The target was a PcfJ domain-containing protein from Streptococcus pyogenes.

Target sequence: MEKRKFKNRLKSLSKYEQTIGDYCFRAPVDSGELIREGKTLSHCVGSARYTQAHASGKTTIIFIRRKSDSDKPFYTMEYKAGHIVQVRGKHNQSATEEVQKVVDQWLAIVNKNYKHA

Starting minibinder sequence: DPDEGEERQARKVERIAALIAEIMRREGLPSLSSNRVHQLAIHILDEFEDEHDAEDLSSEDMNIIYQMARRRLRQ

Modelled complex:
Amino acid sequence: MEKRKFKNRLKSLSKYEQTIGDYCFRAPVDSGELIREGKTLSHCVGSARYTQAHASGKTTIIFIRRKSDSDKPFYTMEYKAGHIVQVRGKHNQSATEEVQKVVDQWLAIVNKNYKHA
Amino acid sequence: DPDEGEERQARKVERIAALIAEIMRREGLPSLSSNRVHQLAIHILDEFEDEHDAEDLSSEDMNIIYQMARRRLRQ
């Protein structure tokens, strides 16, 4: 049930996938990938609670990865109701100034495209 | 509908944001920007949904959320 919801939602998440400078933003492909992101980065945003919330659309989890190293988890972003809820890196650390700048650019793009559609 | 969940959450946040704005106005509290009000609404909704599993917010749910909002605004 959650697995099907997660996969069905993936089709609608392309609007959140962007490349900004040296960073790429993409949705997790399944709940397992989201759980592994949280384990690899040792942060709270990859727990079972977040996989259920993502699958149902109560929240949206987006991975932020370096374009040159896109297989390696870097930051995990939570987006809800047009706003960034949190951005967490290794050991639950907050975004650096550089990462925060690209997150702000991502948000401007996503909200501009969505609101004007 | 893959967007239904997102849309439902957005409606909840907007209801709570409107409630926060009304509390601030009625109680003469310093105004917050729309962005700050929505961020607060999101945090209150998250806290509420941690302890209450509701698809939609009932009148009783909104009473609880009202008290949560007042506590945060008066802190």
């Amino acid at each position: 049930m959650e697995k099907r919801k997660f996969k069905n939602r993936l089709k609608s998440l392309s609007k959140y996938e962007q490349t900004i400078g040296d960073y790429c933003f993409r949705a997790p492909v399944d709940s397992g990938e989201l759980i592994r992101e949280g384990k690899t980065l040792s942060h709270c945003v990859g727990s079972a609670r977040y996989t259920q919330a993502h699958a149902s659309g109560k929240t949206t989890i987006i991975f932020i990865r370096r374009k040159s190293d896109s297989d390696k988890p870097f930051y995990t972003m939570e987006y809800k109701a047009g706003h960034i809820v949190q951005v967490r890196g290794k050991h639950n650390q907050s975004a650096t100034e550089e990462v925060q700048k690209v997150v702000d650019q991502w948000l401007a793009i996503v909200n501009k495209n969505y609101k004007h559609a | 509908d893959p967007d239904e969940g997102e849309e439902r959450q957005a409606r909840k946040v907007e209801r709570i944001a409107a409630l926060i704005a009304e509390i601030m106005r009625r109680e003469g509290l310093p105004s917050l920007s729309s962005n700050r009000v929505h961020q607060l609404a999101i945090h209150i909704l998250d806290e509420f949904e941690d302890e209450h599993d509701a698809e939609d917010l009932s009148s009783e749910d909104m009473n609880i959320i009202y008290q949560m909002a007042r506590r945060r605004l008066r802190q």

All structures described here, and all gains, losses and unchanged outcomes, were computed rather than measured.

The first mutant of the starting design was Q9M+H38F+D46E+D50F. Binder Q9, on helix 1, had rested against target K58. On helix 2, H38 had lain against target H83, D46 had formed a salt bridge with target K80 near the like-charged E78, and D50 had paired with target R49. Per the model, binding moved sharply downward. No reliable pose emerged, so the loss could not be assigned to any one swap, and the starting design remained the parent.

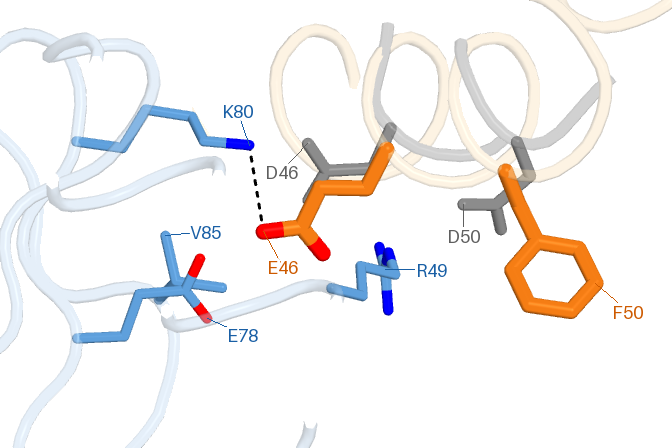
The D46E and D50F swaps, with old side chains in gray, new ones in orange, and target R49, E78, K80 and V85 in blue. Here and below, any dashes link polar atoms that lie close in one sampled model; the text counts only contacts that most of the models share.

E6L+N35V+Q39V+E49F replaced binder E6 on helix 1, which had formed salt bridges with target R9 and K15 and a hydrogen bond with Y16. On helix 2, N35 and Q39 had hydrogen-bonded to target H83 and the I84 backbone, respectively, while E49 had grazed target K58. Relative to the parent, the set greatly weakened the predicted association. The binder could not be placed with confidence, perhaps because hydrophobic side chains could not supply those polar contacts.

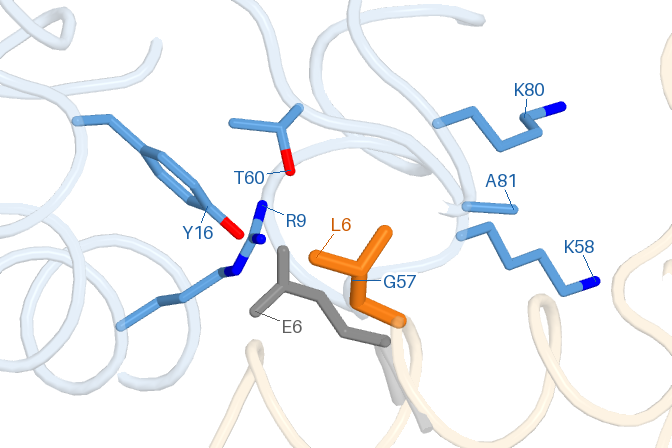
E6L, with the mutant laid onto the parent's pose, near target R9, Y16, G57 and K58.

Q9R changed only the binder glutamine lying against target K58. With this swap, the modelled interaction was severely undermined. There was no dependable pose to inspect, but an arginine here would plausibly be repelled by target K58 and the nearby K80.

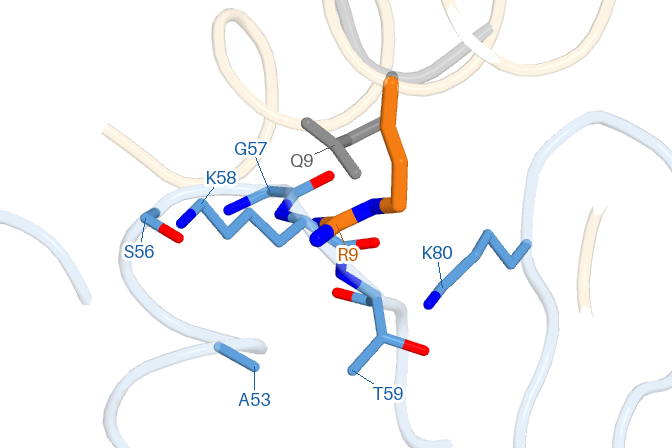
Q9R, with the mutant laid onto the parent's pose, near target S56, G57, K58 and K80.

E6Q neutralized the binder glutamate that had engaged target R9, K15 and Y16. Its computed effect on binding was unfavorable. The glutamine hydrogen-bonded to target R9 and Y16 and still leaned on the tyrosine, but it gave up the salt bridges without finding a new partner, which probably explained the cost.

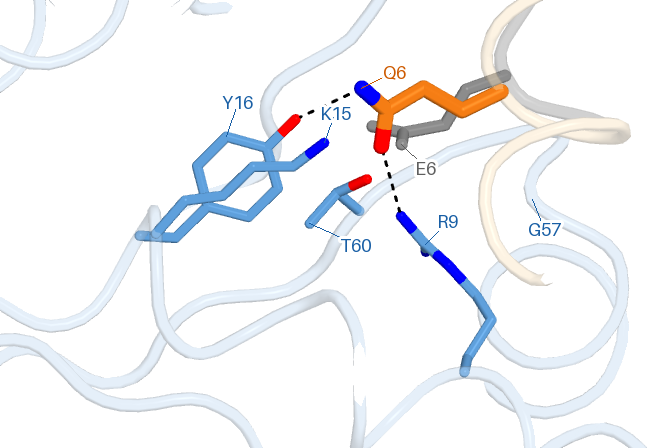
E6Q beside target R9, K15 and Y16.

E49Q made the same change on helix 2, where the glutamate had only brushed target K58. The mutant was expected to bind more weakly than the parent. The glutamine was equally peripheral, so direct contacts did not explain the decline, although longer-range attraction to the lysine may have been lost.

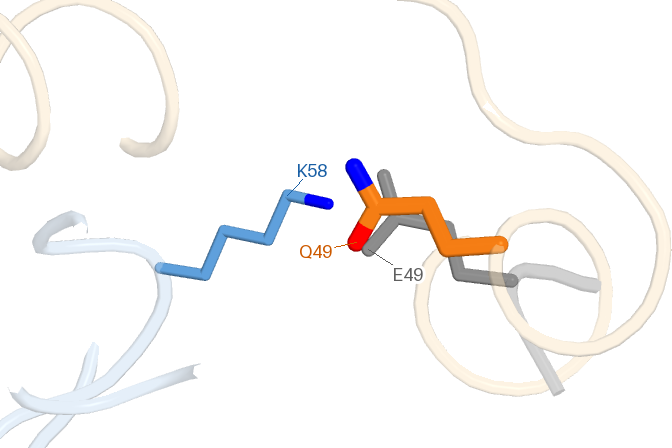
E49Q beside target K58.

A10R lengthened a helix 1 residue that had scarcely reached target A81. Predicted binding rose relative to the parent. The arginine lay against target A81 and Y114 and hydrogen-bonded to Y79. Elsewhere, binder E7 gained a hydrogen bond to target Y114, and binder P2 met target N8. A long side chain with a polar tip apparently reached surface that alanine could not, and this mutant became the parent.

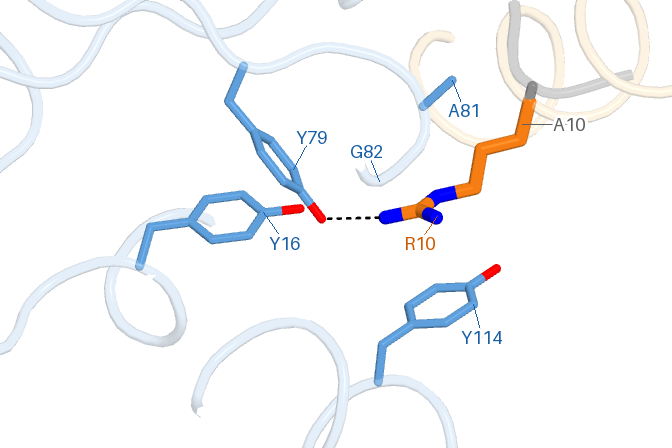
A10R among target Y79, A81, G82 and Y114.

E49W put a large aromatic ring in place of the binder glutamate at the fringe of target K58. The swap weakened the modelled association. The tryptophan did settle against the lysine, and binder E6 gained packing with target R9, but binder P2 lost target N8 and binder D3 lost a hydrogen bond to target S12. Together with E49Q, this suggested that negative charge mattered more than contact area at position 49.

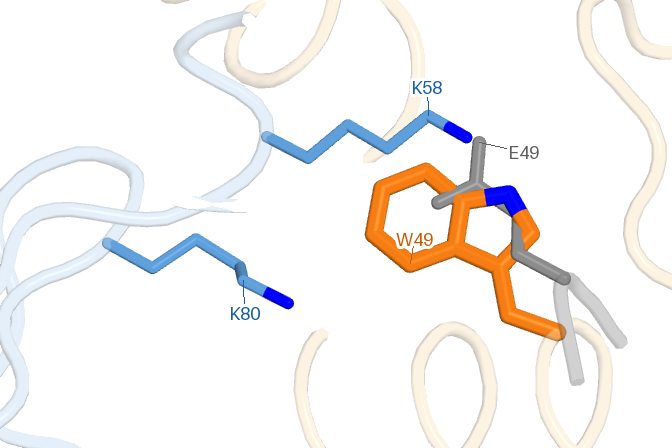
E49W near target K58 and K80.

The next mutant was D3E+G5V+Q9E+Q39L. Binder D3 had bonded to target S12 and K15, G5 had skimmed target S56 and G57, Q9 had rested on target K58, and Q39 had hydrogen-bonded to the target I84 backbone. With these swaps, the predicted interaction was reinforced, and all four were carried forward.

Binder E3 kept the salt bridge to target K15 and lay against S12, V5 covered target S56, G57 and K58, and E9 added a salt bridge to target K80. Binder L39 lost the hydrogen bond and made only marginal contact. Binder E49 now paired with target K58, while P2 shifted to target R9 and I42 from target H83 to V85. Filling the space beside glycine and placing an acid near two lysines were both plausible benefits, but neither was tested alone.

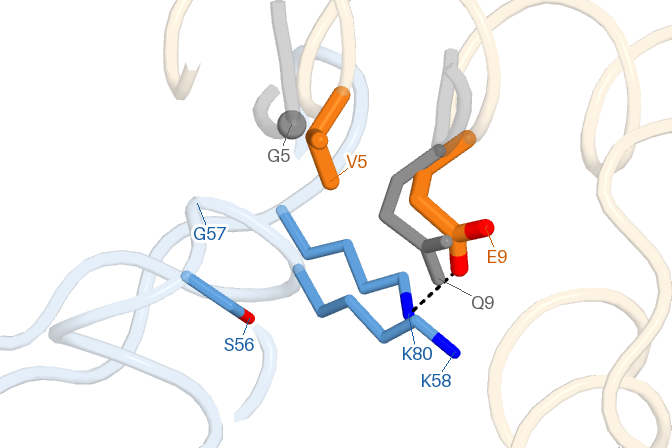
Q9E and G5V against target S56, G57, K58 and K80.

E9W replaced the new binder glutamate, which had touched target K58 and formed a salt bridge with K80. The computed effect was strongly unfavorable. The tryptophan retained only packing against target K80, and a new contact between binder I42 and target A81 did not compensate. The site between these lysines appeared to suit a slim, acidic or neutral polar side chain better than a bulky ring.

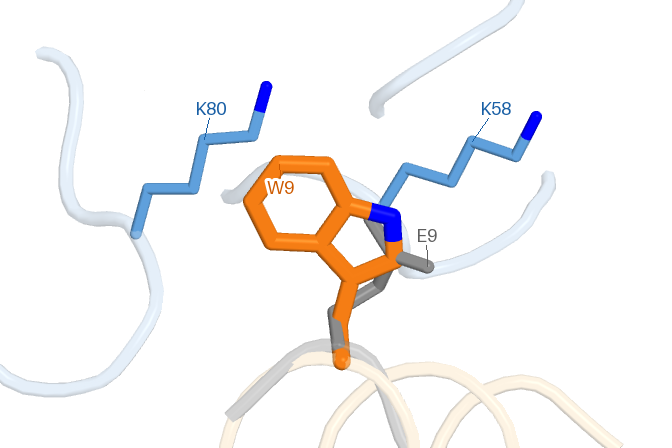
E9W beside target K58 and K80.

P2L altered the proline at the start of helix 1, which had rested on target R9. This mutant was expected to bind less tightly than the parent. The leucine reached target S56 as well as R9, but binder E3, V5 and E6 lost packing against target S12, S56 and Y16, respectively. The larger side chain may have unseated its neighbors.

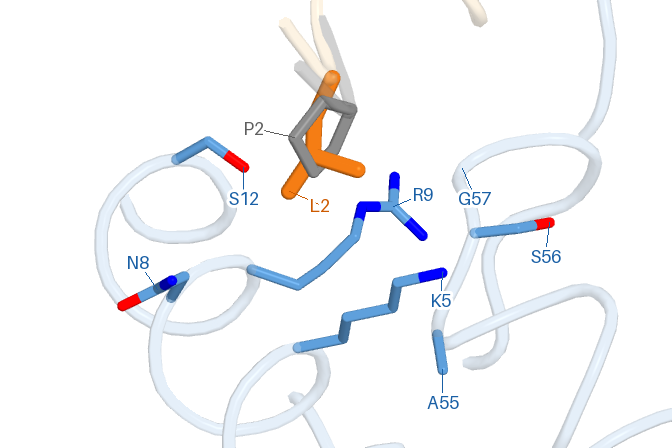
P2L near target R9, S12, A55 and S56.

H38Y exchanged the helix 2 histidine lying against target H83 for a larger ring. Per the model, binding moved neither up nor down to any clear degree, and the parent was kept. The tyrosine made the same contact, which suggested that histidine's particular chemistry was not required.

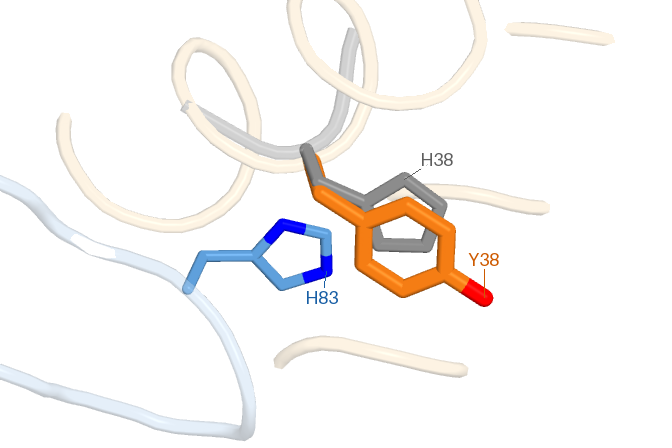
H38Y beside target H83.

D50W removed the helix 2 aspartate that had formed a salt bridge with target R49. The swap left the predicted association essentially unaltered and was not adopted. The tryptophan lay against the same arginine, and because aromatic rings interact well with that side chain, the packing may have offset the lost charge pair.

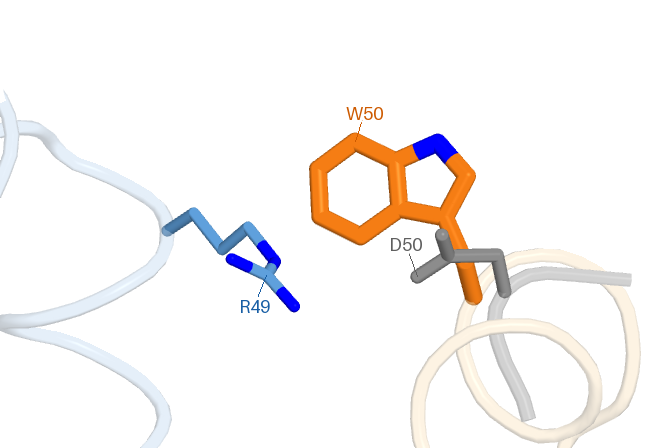
D50W beside target R49.

P2A+E3M+H38L+L39F involved both helices. Binder P2 had contacted target R9, E3 had engaged target S12 and K15, H38 had met target H83, and L39 had brushed target H83, I84 and V85. The modelled interaction was heavily undermined. Binder A2 and L38 kept their partners and F39 remained peripheral, but M3 hardly reached target K15. Binder N35 also lost its hydrogen bond to target H83, and binder I42 left target K80. The missing salt bridge at position 3 was a possible cause, though this mutant did not isolate it.

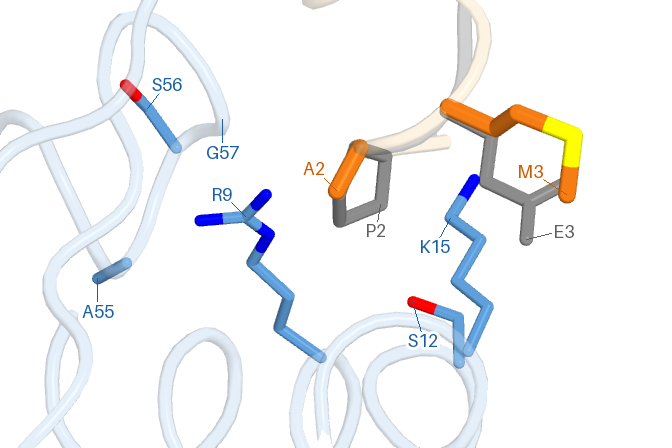
P2A and E3M near target R9, S12, K15 and S56.

R10I shortened the binder residue that had hydrogen-bonded to target Y79 and lain along A81 and Y114. Its predicted effect on binding was unfavorable. The isoleucine preserved the packing but not the hydrogen bond, and binder E6 lost packing against target Y16. As with the original alanine, a nonpolar side chain seemed a poor substitute for arginine's reach and polar tip.

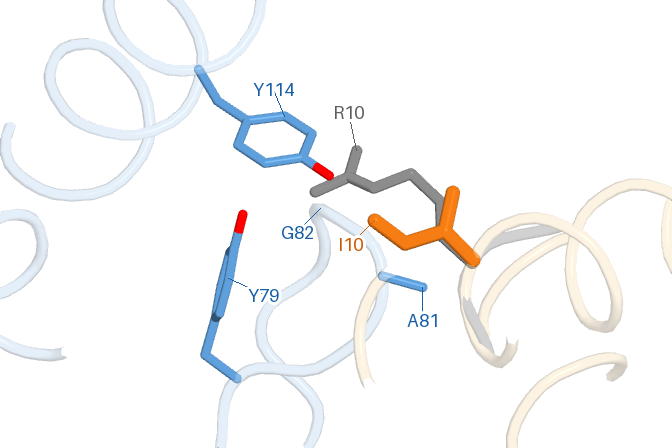
R10I among target Y79, A81, G82 and Y114.

H38F, previously tried within a group, now replaced the binder histidine next to target H83 on its own. The mutant was expected to bind about as tightly as the parent, which was retained. Phenylalanine kept the contact, as tyrosine had, making this swap an unlikely sole cause of the first mutant's decline.

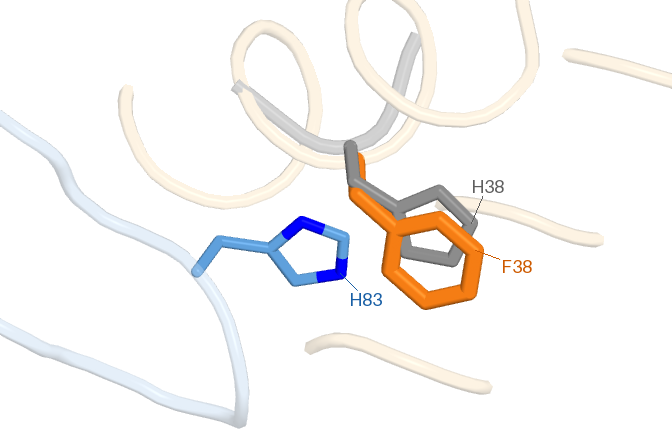
H38F beside target H83.

P2R+E9R+R10Y+H38S changed binder P2, which had touched target R9; E9, which had engaged target K58 and K80; R10, which had reached target Y79, A81 and Y114; and H38, which had met target H83. Computed binding fell far below that of the parent. No trustworthy pose was obtained. Arginine at binder position 9 had already been damaging alone and probably contributed, but the other swaps could have as well.

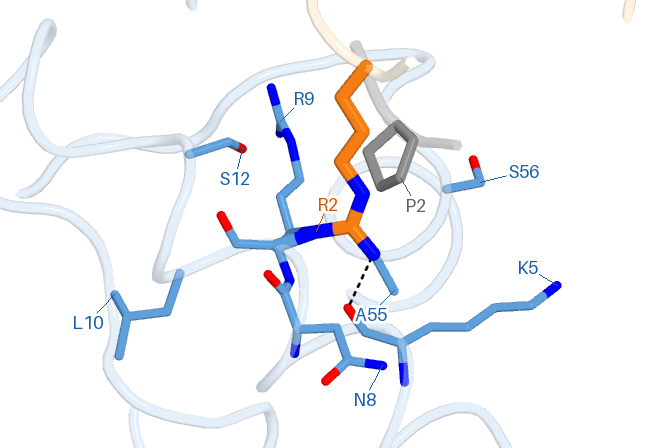
P2R near target K5, N8, R9 and S12.

E6K reversed the charge of the binder residue that, in this parent, had paired with target R9, hydrogen-bonded to Y16 and touched G57. The swap did not appreciably alter the predicted association and was not kept. The lysine sat near the like-charged target K15, and binder R10 lost target Y79 and Y114. New contacts from binder P2 to target S56 and from binder E3 to target S12 may have balanced these costs.

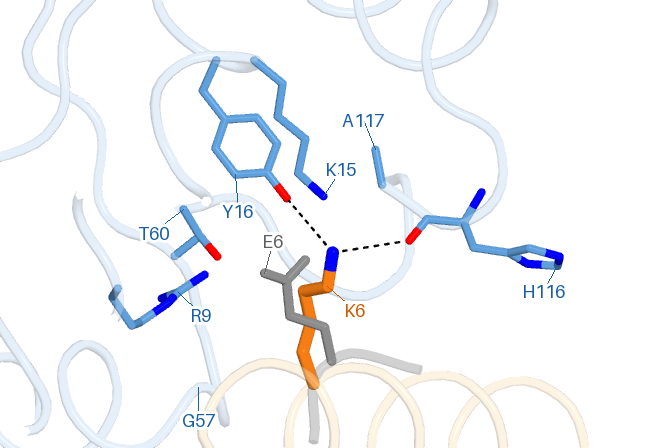
E6K among target R9, K15, Y16, H116 and A117.

E6R placed a different basic residue at the same site, again removing the glutamate that had engaged target R9, Y16 and G57. The modelled interaction was reinforced, and this mutant became the parent. Although close to the positive charges of target R9 and K15, the arginine hydrogen-bonded to the backbone of target H116 and A117 and rested against A117. Binder R10 moved from target Y79 and Y114 to H116, and binder E3 gained a hydrogen bond to target S12. Since lysine had brought no gain, the benefit probably came from arginine's reach and multiple hydrogen-bond donors rather than charge alone.

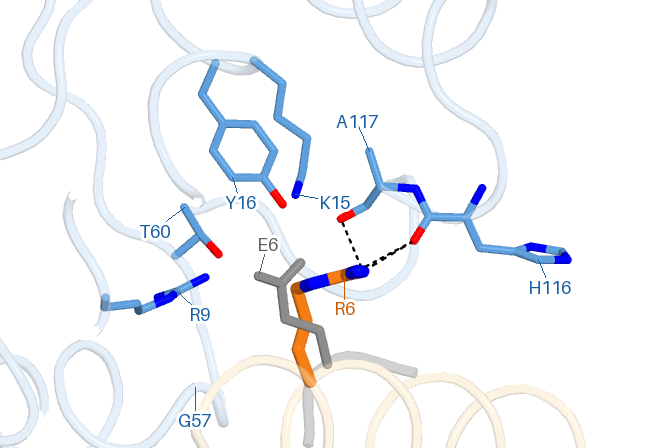
E6R among target R9, K15, Y16, H116 and A117.

E3Q neutralized the binder glutamate that had hydrogen-bonded to target S12 and formed a salt bridge with K15. The computed effect on binding was strongly unfavorable. The glutamine made no lasting contact with the target, and binder R6 lost its hold on target H116 and A117. The acid may have both anchored the start of helix 1 and offset the positive charge crowded around binder R6.

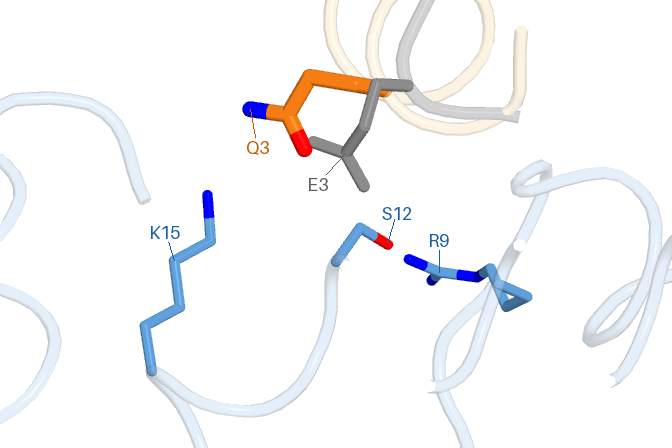
E3Q near target R9, S12 and K15.

The best design overall was the E6R mutant, which carried D3E+G5V+E6R+Q9E+A10R+Q39L relative to the start. It was predicted to bind far better than the starting design, and its interface was modelled with confidence.

Final sequence: DPEEVRERERRKVERIAALIAEIMRREGLPSLSSNRVHLLAIHILDEFEDEHDAEDLSSEDMNIIYQMARRRLRQ

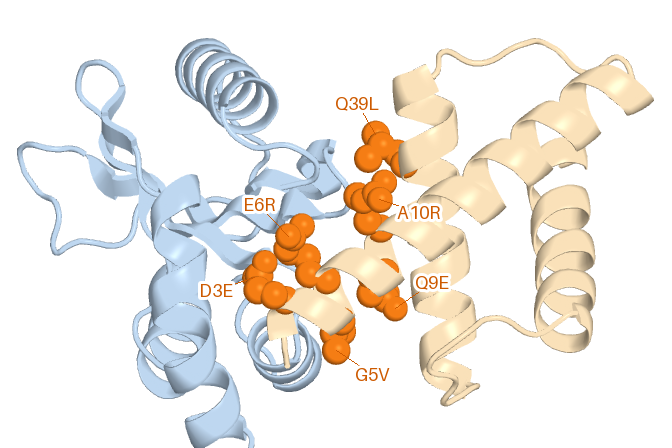
The whole final complex, with the target in pale blue, the binder in pale orange, and side chains that differ from the start as orange spheres.

Taken together, the predictions favored a binder that met this target's lysines with acids: glutamate at binder position 3 for target K15, at position 9 for target K80, and at position 49 for target K58. They also favored arginine at positions 6 and 10, the former reaching the backbone of target H116 and A117 and the latter lying against target A81 and H116. Proline was preferred to leucine at position 2. Binder V5 covered target S56 through K58, although its contribution was never isolated, and the untested V13 and I42 supplied further nonpolar packing.

On helix 2, the favored design retained N35 for target H83 and D46 for target K80, neither of which was varied alone. Position 38 accepted histidine, tyrosine or phenylalanine, and position 50 accepted aspartate or tryptophan, with little predicted difference. The predictions argued against removing the charge at position 3 or 49, placing arginine or tryptophan at position 9, or using glutamine at position 6 or isoleucine at position 10. They also disfavored every mutant that replaced several polar interface residues with hydrophobic ones at once.